Fitting a nanobody to a charged helical face of GrpE

This site asks a binder to reach nonpolar side chains on two helices while accommodating the glutamates and lysines among them, along with nearby strands and an acidic loop. Burying nonpolar surface generally pays, but burying a charge without a partner is costly. The target is the nucleotide exchange factor GrpE from Lactobacillales, possibly a single domain of it. All structures and binding changes here are computed, not measured.

Target sequence: ISNIQKRNAKERQDAAKYRSQSLAQNLLNVIDNLERAIASPSESEDAQNLKKGIEMVYESFLYALKEEGIEEIDALDQPFDPTLHHAVQTVPVEEGQEADLVVQVYQKGYKLKDRVLRPAMVIVSQ

Starting nanobody: QVQLVESGGGLVQAEGSLRLSCLVSGDIFSLAKMGWYRQAPGKQREFVARIRTPSLVYYADSVRGRFTISKDNSKKTLYLQMGSLQPEDTAVYYCRLSYNTGYWGQGTQVTVSS

This is the structural model for those sequences.
């Protein structure tokens, strides 16, 4: 009985703590697509002005995510951490580089507080 | 192709101020983490400050309260406002842009005389 009550209290705490998880996972592609749009070259004045508007939306979106405890996983220049990162490729250590560092991010990862929503897909020096 | 060009370094007396600028070419400025690092002669390059968005900024303890990092997406320029400068702040200051991979500027010299 006491063990059941402890488990039920923990489950309610987790449900409240992570209630935005399903929504956040569905929104990760939106973040990726906003970044793709911003990263595209813009040559005309109209395209540059539109891009400035999109950049404001993107920054507001990141702020809203942060307020909910949703953050990008630190990856580039960090030690590889298999709990946060997924190595899709390794490359030889270059002179002056440390081994086992993330040297490139293929796809950004995100976490909700201490729970990984999507690992960062990375290239690691070895 | 991304290029980073620092400016604003120079000689300043202790307790003085300088503002460093880093102009970035290319289309990924607003998407990147931007930062300042510094390297004194004979020492390892060390972290100074980093900005992701105006609400997501971080500072090394040695500069907290004295330095302010900021960026202007429309000018594709990163800034470091340095106040209450001390001789220990003497270093080459480097701009770093981190997106899919990392980019470094060539550096700008800051010299603080007593």
């Amino acid at each position: 009985i006491s063990n059941i009550q402890k488990r039920n209290a923990k489950e309610r705490q987790d449900a409240a703590k992570y209630r935005s998880q399903s929504l956040a996972q569905n929104l990760l592609n939106v973040i990726d697509n906003l970044e793709r749009a911003i990263a595209s070259p813009s040559e005309s004045e109209d395209a540059q002005n539109l891009k400035k508007g999109i950049e404001m939306v993107y920054e507001s979106f990141l702020y809203a995510l942060k307020e909910e405890g949703i953050e990008e996983i630190d990856a580039l220049d960090q030690p590889f951490d298999p709990t946060l990162h997924h190595a899709v490729q390794t490359v030889p250590v270059e002179e002056g580089q440390e081994a086992d560092l993330v040297v490139q991010v293929y796809q950004k990862g995100y976490k909700l507080k201490d729970r990984v929503l999507r690992p960062a897909m990375v290239i690691v020096s070895q | 192709q991304v290029q980073l060009v620092e400016s604003g370094g120079g000689l300043v007396q202790a307790e003085g101020s300088l503002r460093l600028s880093c102009l970035v070419s290319g289309d990924i400025f607003s998407l990147a983490k931007m930062g300042w690092y510094r390297q004194a002669p004979g020492k390892q390059r060390e972290f100074v400050a980093r900005i992701r968005t105006p609400s997501l900024v971080y500072y090394a303890d040695s500069v907290r309260g004295r330095f302010t990092i900021s960026k202007d997406n429309s000018k594709k320029t990163l800034y470091l406002q340095m106040g209450s400068l001390q001789p220990e702040d003497t270093a080459v200051y480097y701009c770093r842009l981190s997106y899919n991979t990392g980019y470094w500027g060539q550096g700008t010299q800051v010299t603080v005389s007593s």

Numbering is sequential along each chain, not by an antibody scheme. Each trial mutates the incumbent, the best binder so far.

The first trial, D27I+G102T, probably leaves binding about as tight. In CDR1, D27 gives up its salt bridge to target K51, and isoleucine finds no steady partner. In CDR3, T102 gains a hydrogen bond to target D77, where glycine only grazed L76. Either the changes offset each other or neither matters much.

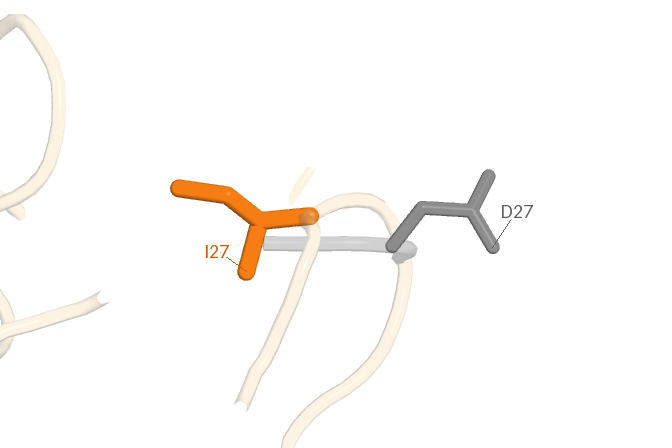
D27I, with the old binder laid onto the new pose and no target residue near enough to draw; close-ups show old side chains gray, new ones orange and target residues blue. Only one of the repeated predictions is pictured each time, with dashes for its possible hydrogen bonds; a bond that most other predictions lack is treated as absent in the text.

D27N+S30L likely disfavors complex formation strongly. The pair removes the charge that meets target K51 and the CDR1 hydroxyl that hydrogen-bonds to target E55. No reliable pose emerges, so the cost of losing both polar links is only a plausible explanation.

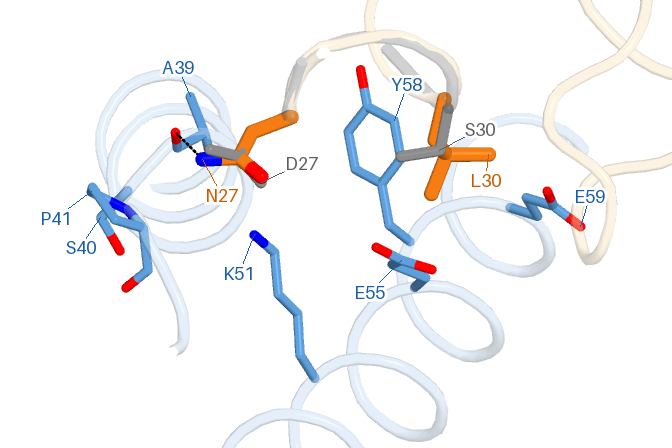
D27N+S30L near target A39, K51, E55 and Y58.

The binder carrying L31E+S55L is predicted to underperform the incumbent. L31, in CDR1, lies against target E35, I38, A39 and Y58, while S55, in CDR2, rests on Y63. The new pose is uncertain, but a carboxylate seems ill suited to a largely nonpolar patch bordered by a glutamate.

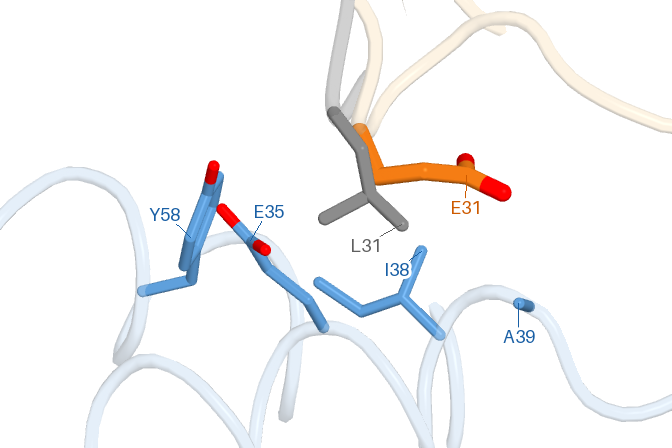
L31E with target E35, I38, A39 and Y58.

For L56D+Y99D, the expected effect on affinity is severely detrimental. L56 in CDR2 and Y99 in CDR3 lean on target K66 and K108, respectively. Aspartates might pair with those lysines, yet the model cannot place this variant with confidence. The lysines may serve better as hydrocarbon packing surfaces than as charge partners.

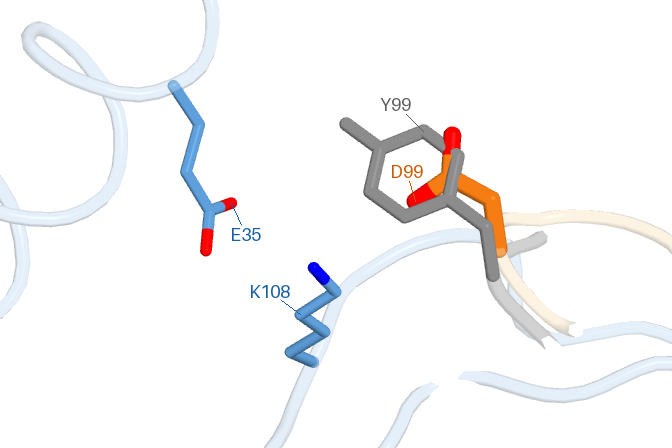
Y99D with target E35 and K108.

Once L31F+N100T is in the sequence, predicted affinity is much lower, and there is no dependable pose. Phenylalanine may be too large for the patch around target I38 and Y58. Threonine, branched close to the main chain, could also disturb the backbone hydrogen bond from CDR3 position 100 to target V105.

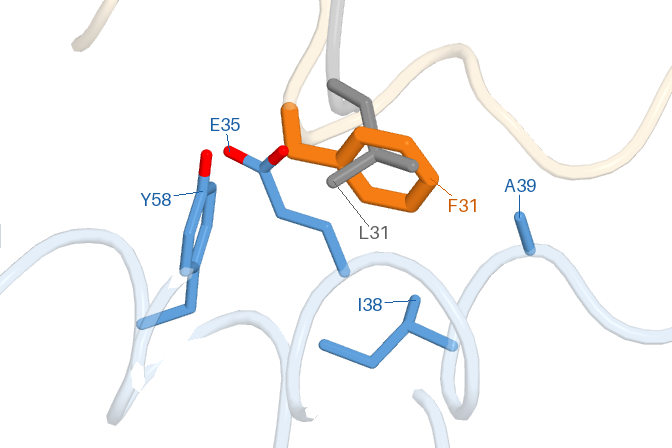
L31F with target E35, I38, A39 and Y58.

S30L+R96K probably loosens binding. L30 packs against target E55, Y58 and E59 but cannot make serine's hydrogen bond to E55. In CDR3, K96 keeps arginine's salt bridge to target D77. Covering carboxylates without offering a donor may be the cost, though the shorter lysine could contribute.

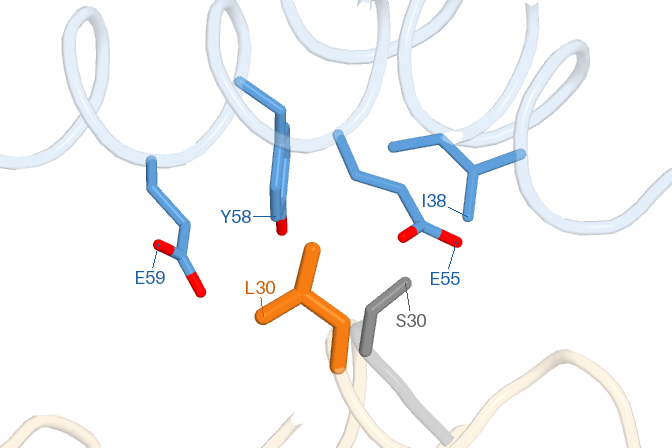
S30L with target I38, E55, Y58 and E59.

D27T+R52Y likely leaves complex formation about unaffected. T27 trades the salt bridge with target K51 for packing and a hydrogen bond to the backbone of A39. In CDR2, R52 hydrogen-bonds to target Y58 and pairs with E72, but sits near the like charge of K108. Tyrosine loses the ion pair, hydrogen-bonds to Y58 and K108, and packs on L62. Both salt bridges appear replaceable.

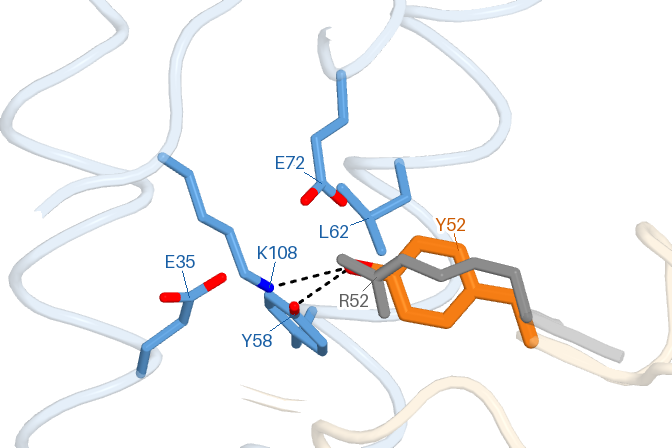
R52Y with target E35, Y58, L62, E72 and K108.

With D27F+L31R, the binder is predicted to fall far behind the incumbent. The contact model is too uncertain to assign blame. Besides forfeiting the salt bridge to target K51, the pair puts a long, charged side chain where leucine meets target I38 and Y58, probably a poor fit even with E35 nearby.

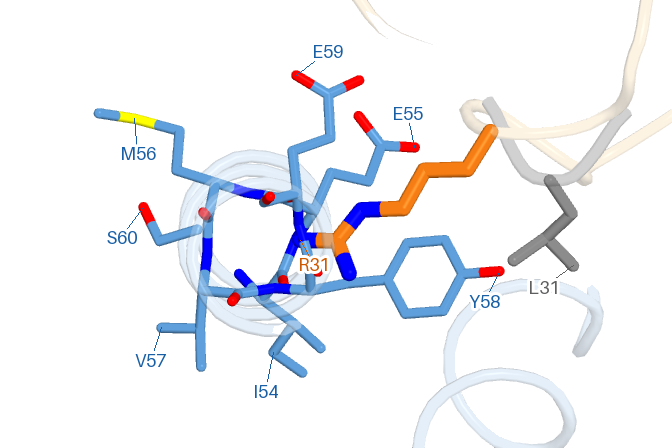
L31R, with the variant laid onto the earlier design's pose, near target E55, Y58 and E59.

The expected effect of R52I+T53A on affinity is beneficial, and it becomes the incumbent. I52 only brushes target L62, dropping arginine's polar links and its proximity to K108. A53 packs on target E59, where threonine barely reached L62. Binder P54 gains packing on E59, and L56 on L62 and Y63, while the contacts of D27 with K51 and Y99 with K108 lapse. Relieved repulsion and a better seated CDR2 may outweigh the losses.

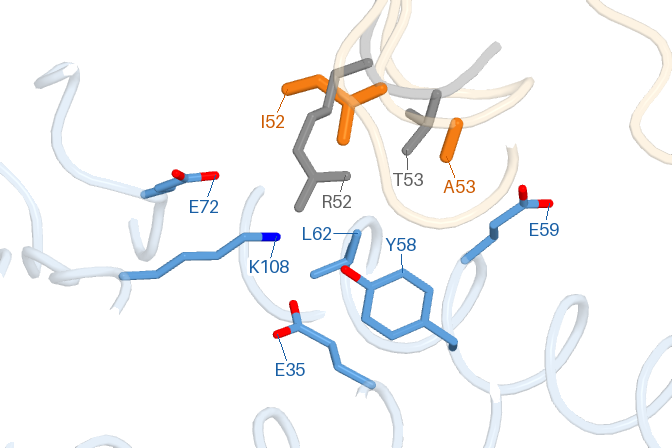
R52I+T53A with target Y58, E59, L62, E72 and K108.

Once S30K+L31G is in this new background, predicted affinity drops sharply, with no trustworthy pose. Lysine could in principle pair with target E55, but it is far longer than serine. Glycine removes the entire side chain that covers target I38 and Y58.

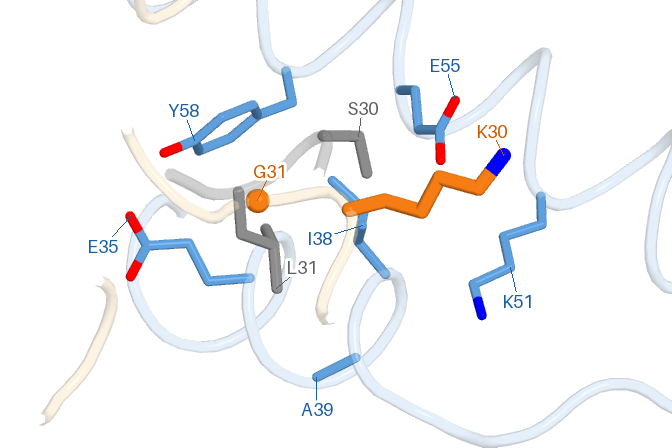
S30K+L31G with target E35, I38, E55 and Y58.

S30W+S55M probably leaves the binder holding the target far less tightly. Both serines, which face target E55 and Y63 respectively, become large and mostly nonpolar. Crowding against the helix is plausible, though no pose is firm enough to show it.

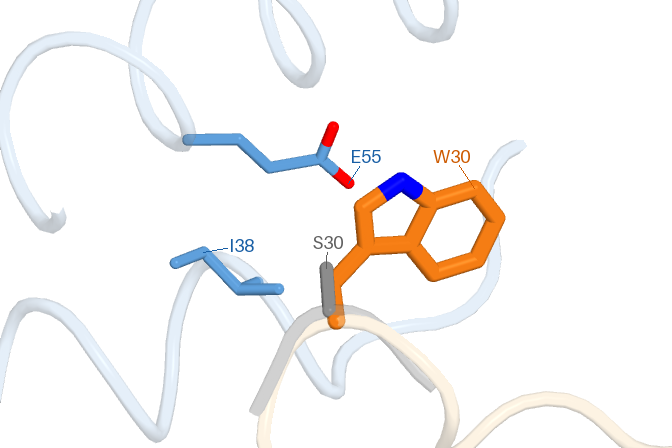
S30W with target I38 and E55.

S30K+L31A likely disfavors complex formation heavily, again without a reliable pose. A methyl group at binder position 31 does not rescue the glycine result. It may be too small to cover target I38 and Y58, or the shared K30 may be harmful by itself.

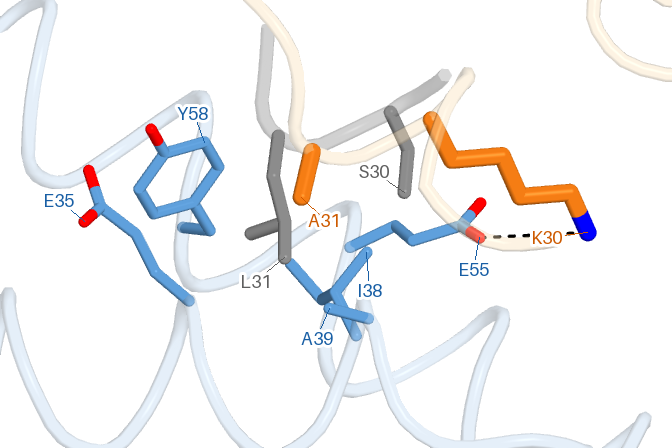
S30K+L31A with target E35, I38, E55 and Y58.

The binder carrying A53P+T101E is predicted to outperform the incumbent and replaces it. P53 gives up packing on target E59 and lightly touches Y58 and L62. In CDR3, E101 only skims target L76 and Q104, whereas threonine packed on Q104. Binder D27 regains K51 and meets A39, and P54 gains L62, while S55 and L56 lose some helix contacts. The mutated residues' own contacts do not explain the gain; consecutive prolines may stiffen CDR2 in a useful shape.

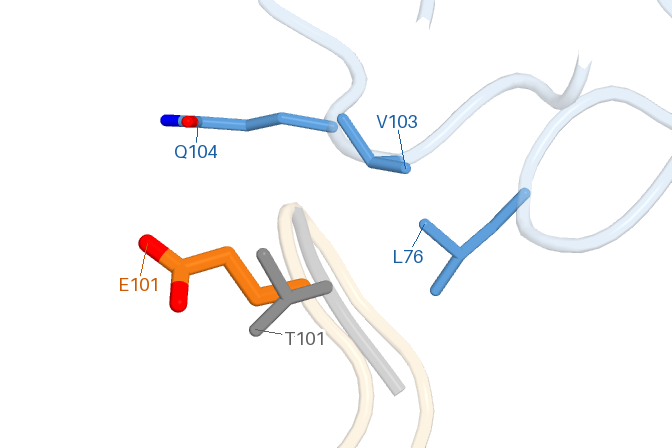
T101E with target L76, V103 and Q104.

For K33D+N100G, the expected effect on affinity is strongly detrimental. In the incumbent, CDR1's K33 forms salt bridges with target E72 and D74, which aspartate should repel. Glycine can still make a backbone hydrogen bond to target V105 but may loosen CDR3. Both ideas are inferences, since the pose is unresolved.

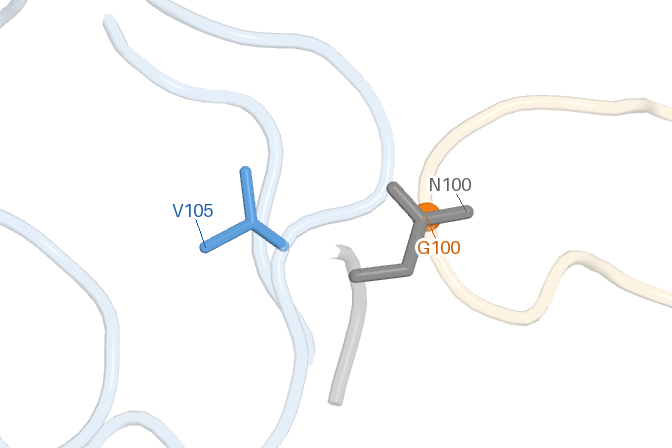
N100G beside target V105.

Once D27N+P54L is in the sequence, predicted affinity is about unchanged, and the incumbent stays. N27 keeps its packing on target A39 but loses the salt bridge to K51. L54 retains proline's contacts with target E59, L62 and Y63 and reaches K66. Tolerance of N27 here casts suspicion on S30L in the earlier D27N+S30L pair, although the background differs.

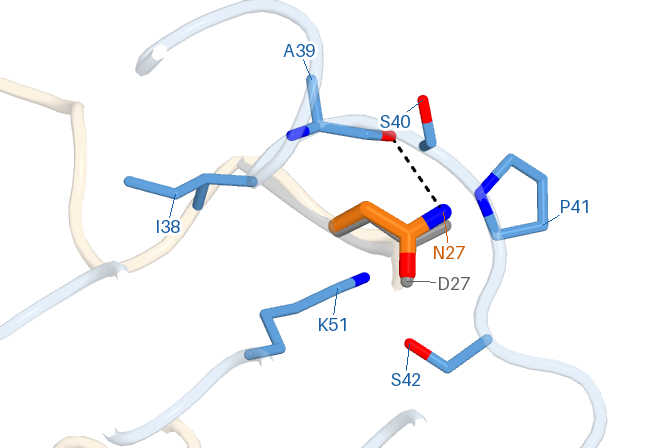
D27N with target A39, S40, P41 and K51.

K33Y+L56P probably weakens binding. Y33 packs on target L76 in place of the salt bridges to E72 and D74, while P56 still contacts K66. Binder Y37 and R50 pick up polar links to target D77 and D74, but the hydrogen bonds from S30 to E55 and N100 to V105 disappear. The interface seems to shift at the expense of more useful contacts.

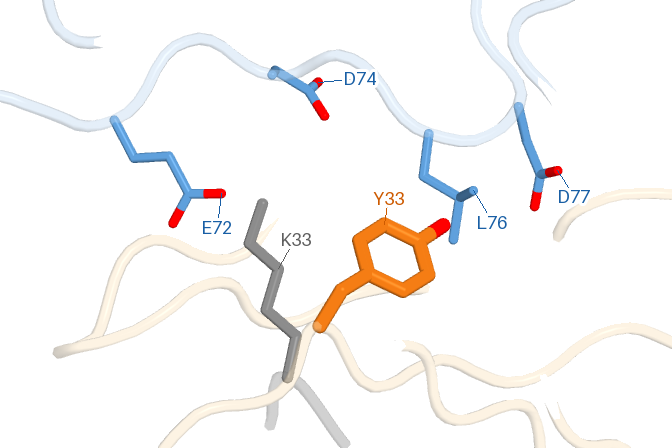
K33Y with target E72, D74, L76 and D77.

L31I+N100Q likely favors complex formation and becomes the incumbent. I31 keeps leucine's packing on target E35, I38 and Y58, though not A39. Q100 preserves the backbone hydrogen bond to target V105 and adds packing against it. Binder P53 settles on Y58, and S55 hydrogen-bonds to E59. These conservative mutations seem to refine the fit, but neither can be credited alone.

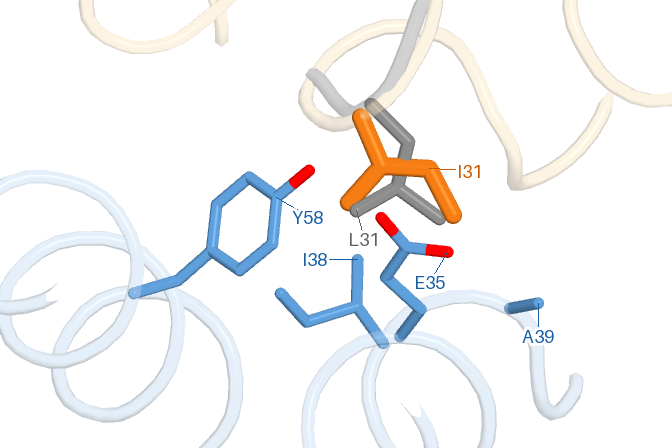
L31I with target E35, I38, A39 and Y58.

This is the best design overall, carrying L31I+R52I+T53P+N100Q+T101E. It is predicted to bind far better than the start, with a confidently modelled interface.

Final nanobody: QVQLVESGGGLVQAEGSLRLSCLVSGDIFSIAKMGWYRQAPGKQREFVARIIPPSLVYYADSVRGRFTISKDNSKKTLYLQMGSLQPEDTAVYYCRLSYQEGYWGQGTQVTVSS

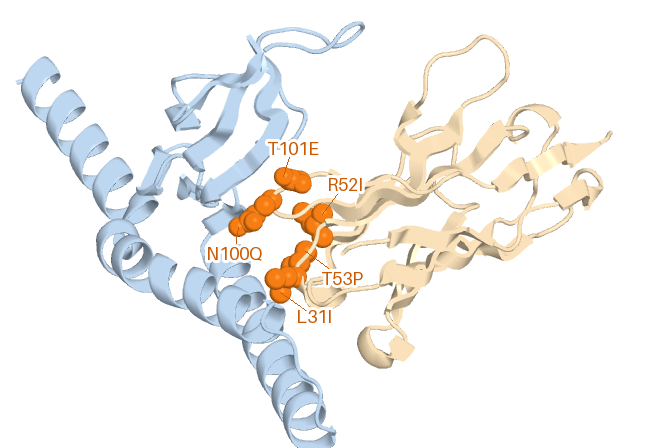
The final complex, with the target pale blue, the binder pale orange and side chains that differ from the start as orange spheres.

Every trial pairs mutations, so preferences at single positions remain inferences. The predictions favor a medium aliphatic side chain, leucine or isoleucine, at binder position 31 against target I38 and Y58, and a small hydrogen-bonding serine at 30 for target E55. In CDR2, they favor uncharged I52 with P53 and P54 along the helix bearing Y58 to Y63, S55 for target E59, and L56 on K66. Positive charges at binder 33 and 96 suit target E72, D74 and D77. In CDR3, Y99 covers target K108, and glutamine or asparagine at 100 supports backbone pairing with V105. Position 27 is comparatively forgiving.

The predictions argue against charged, aromatic or tiny residues at binder position 31, larger residues at 30, removing the positive charge at 33, and glycine or threonine at 100. They also discourage trading the packing of L56 and Y99 for aspartates simply because lysines lie opposite.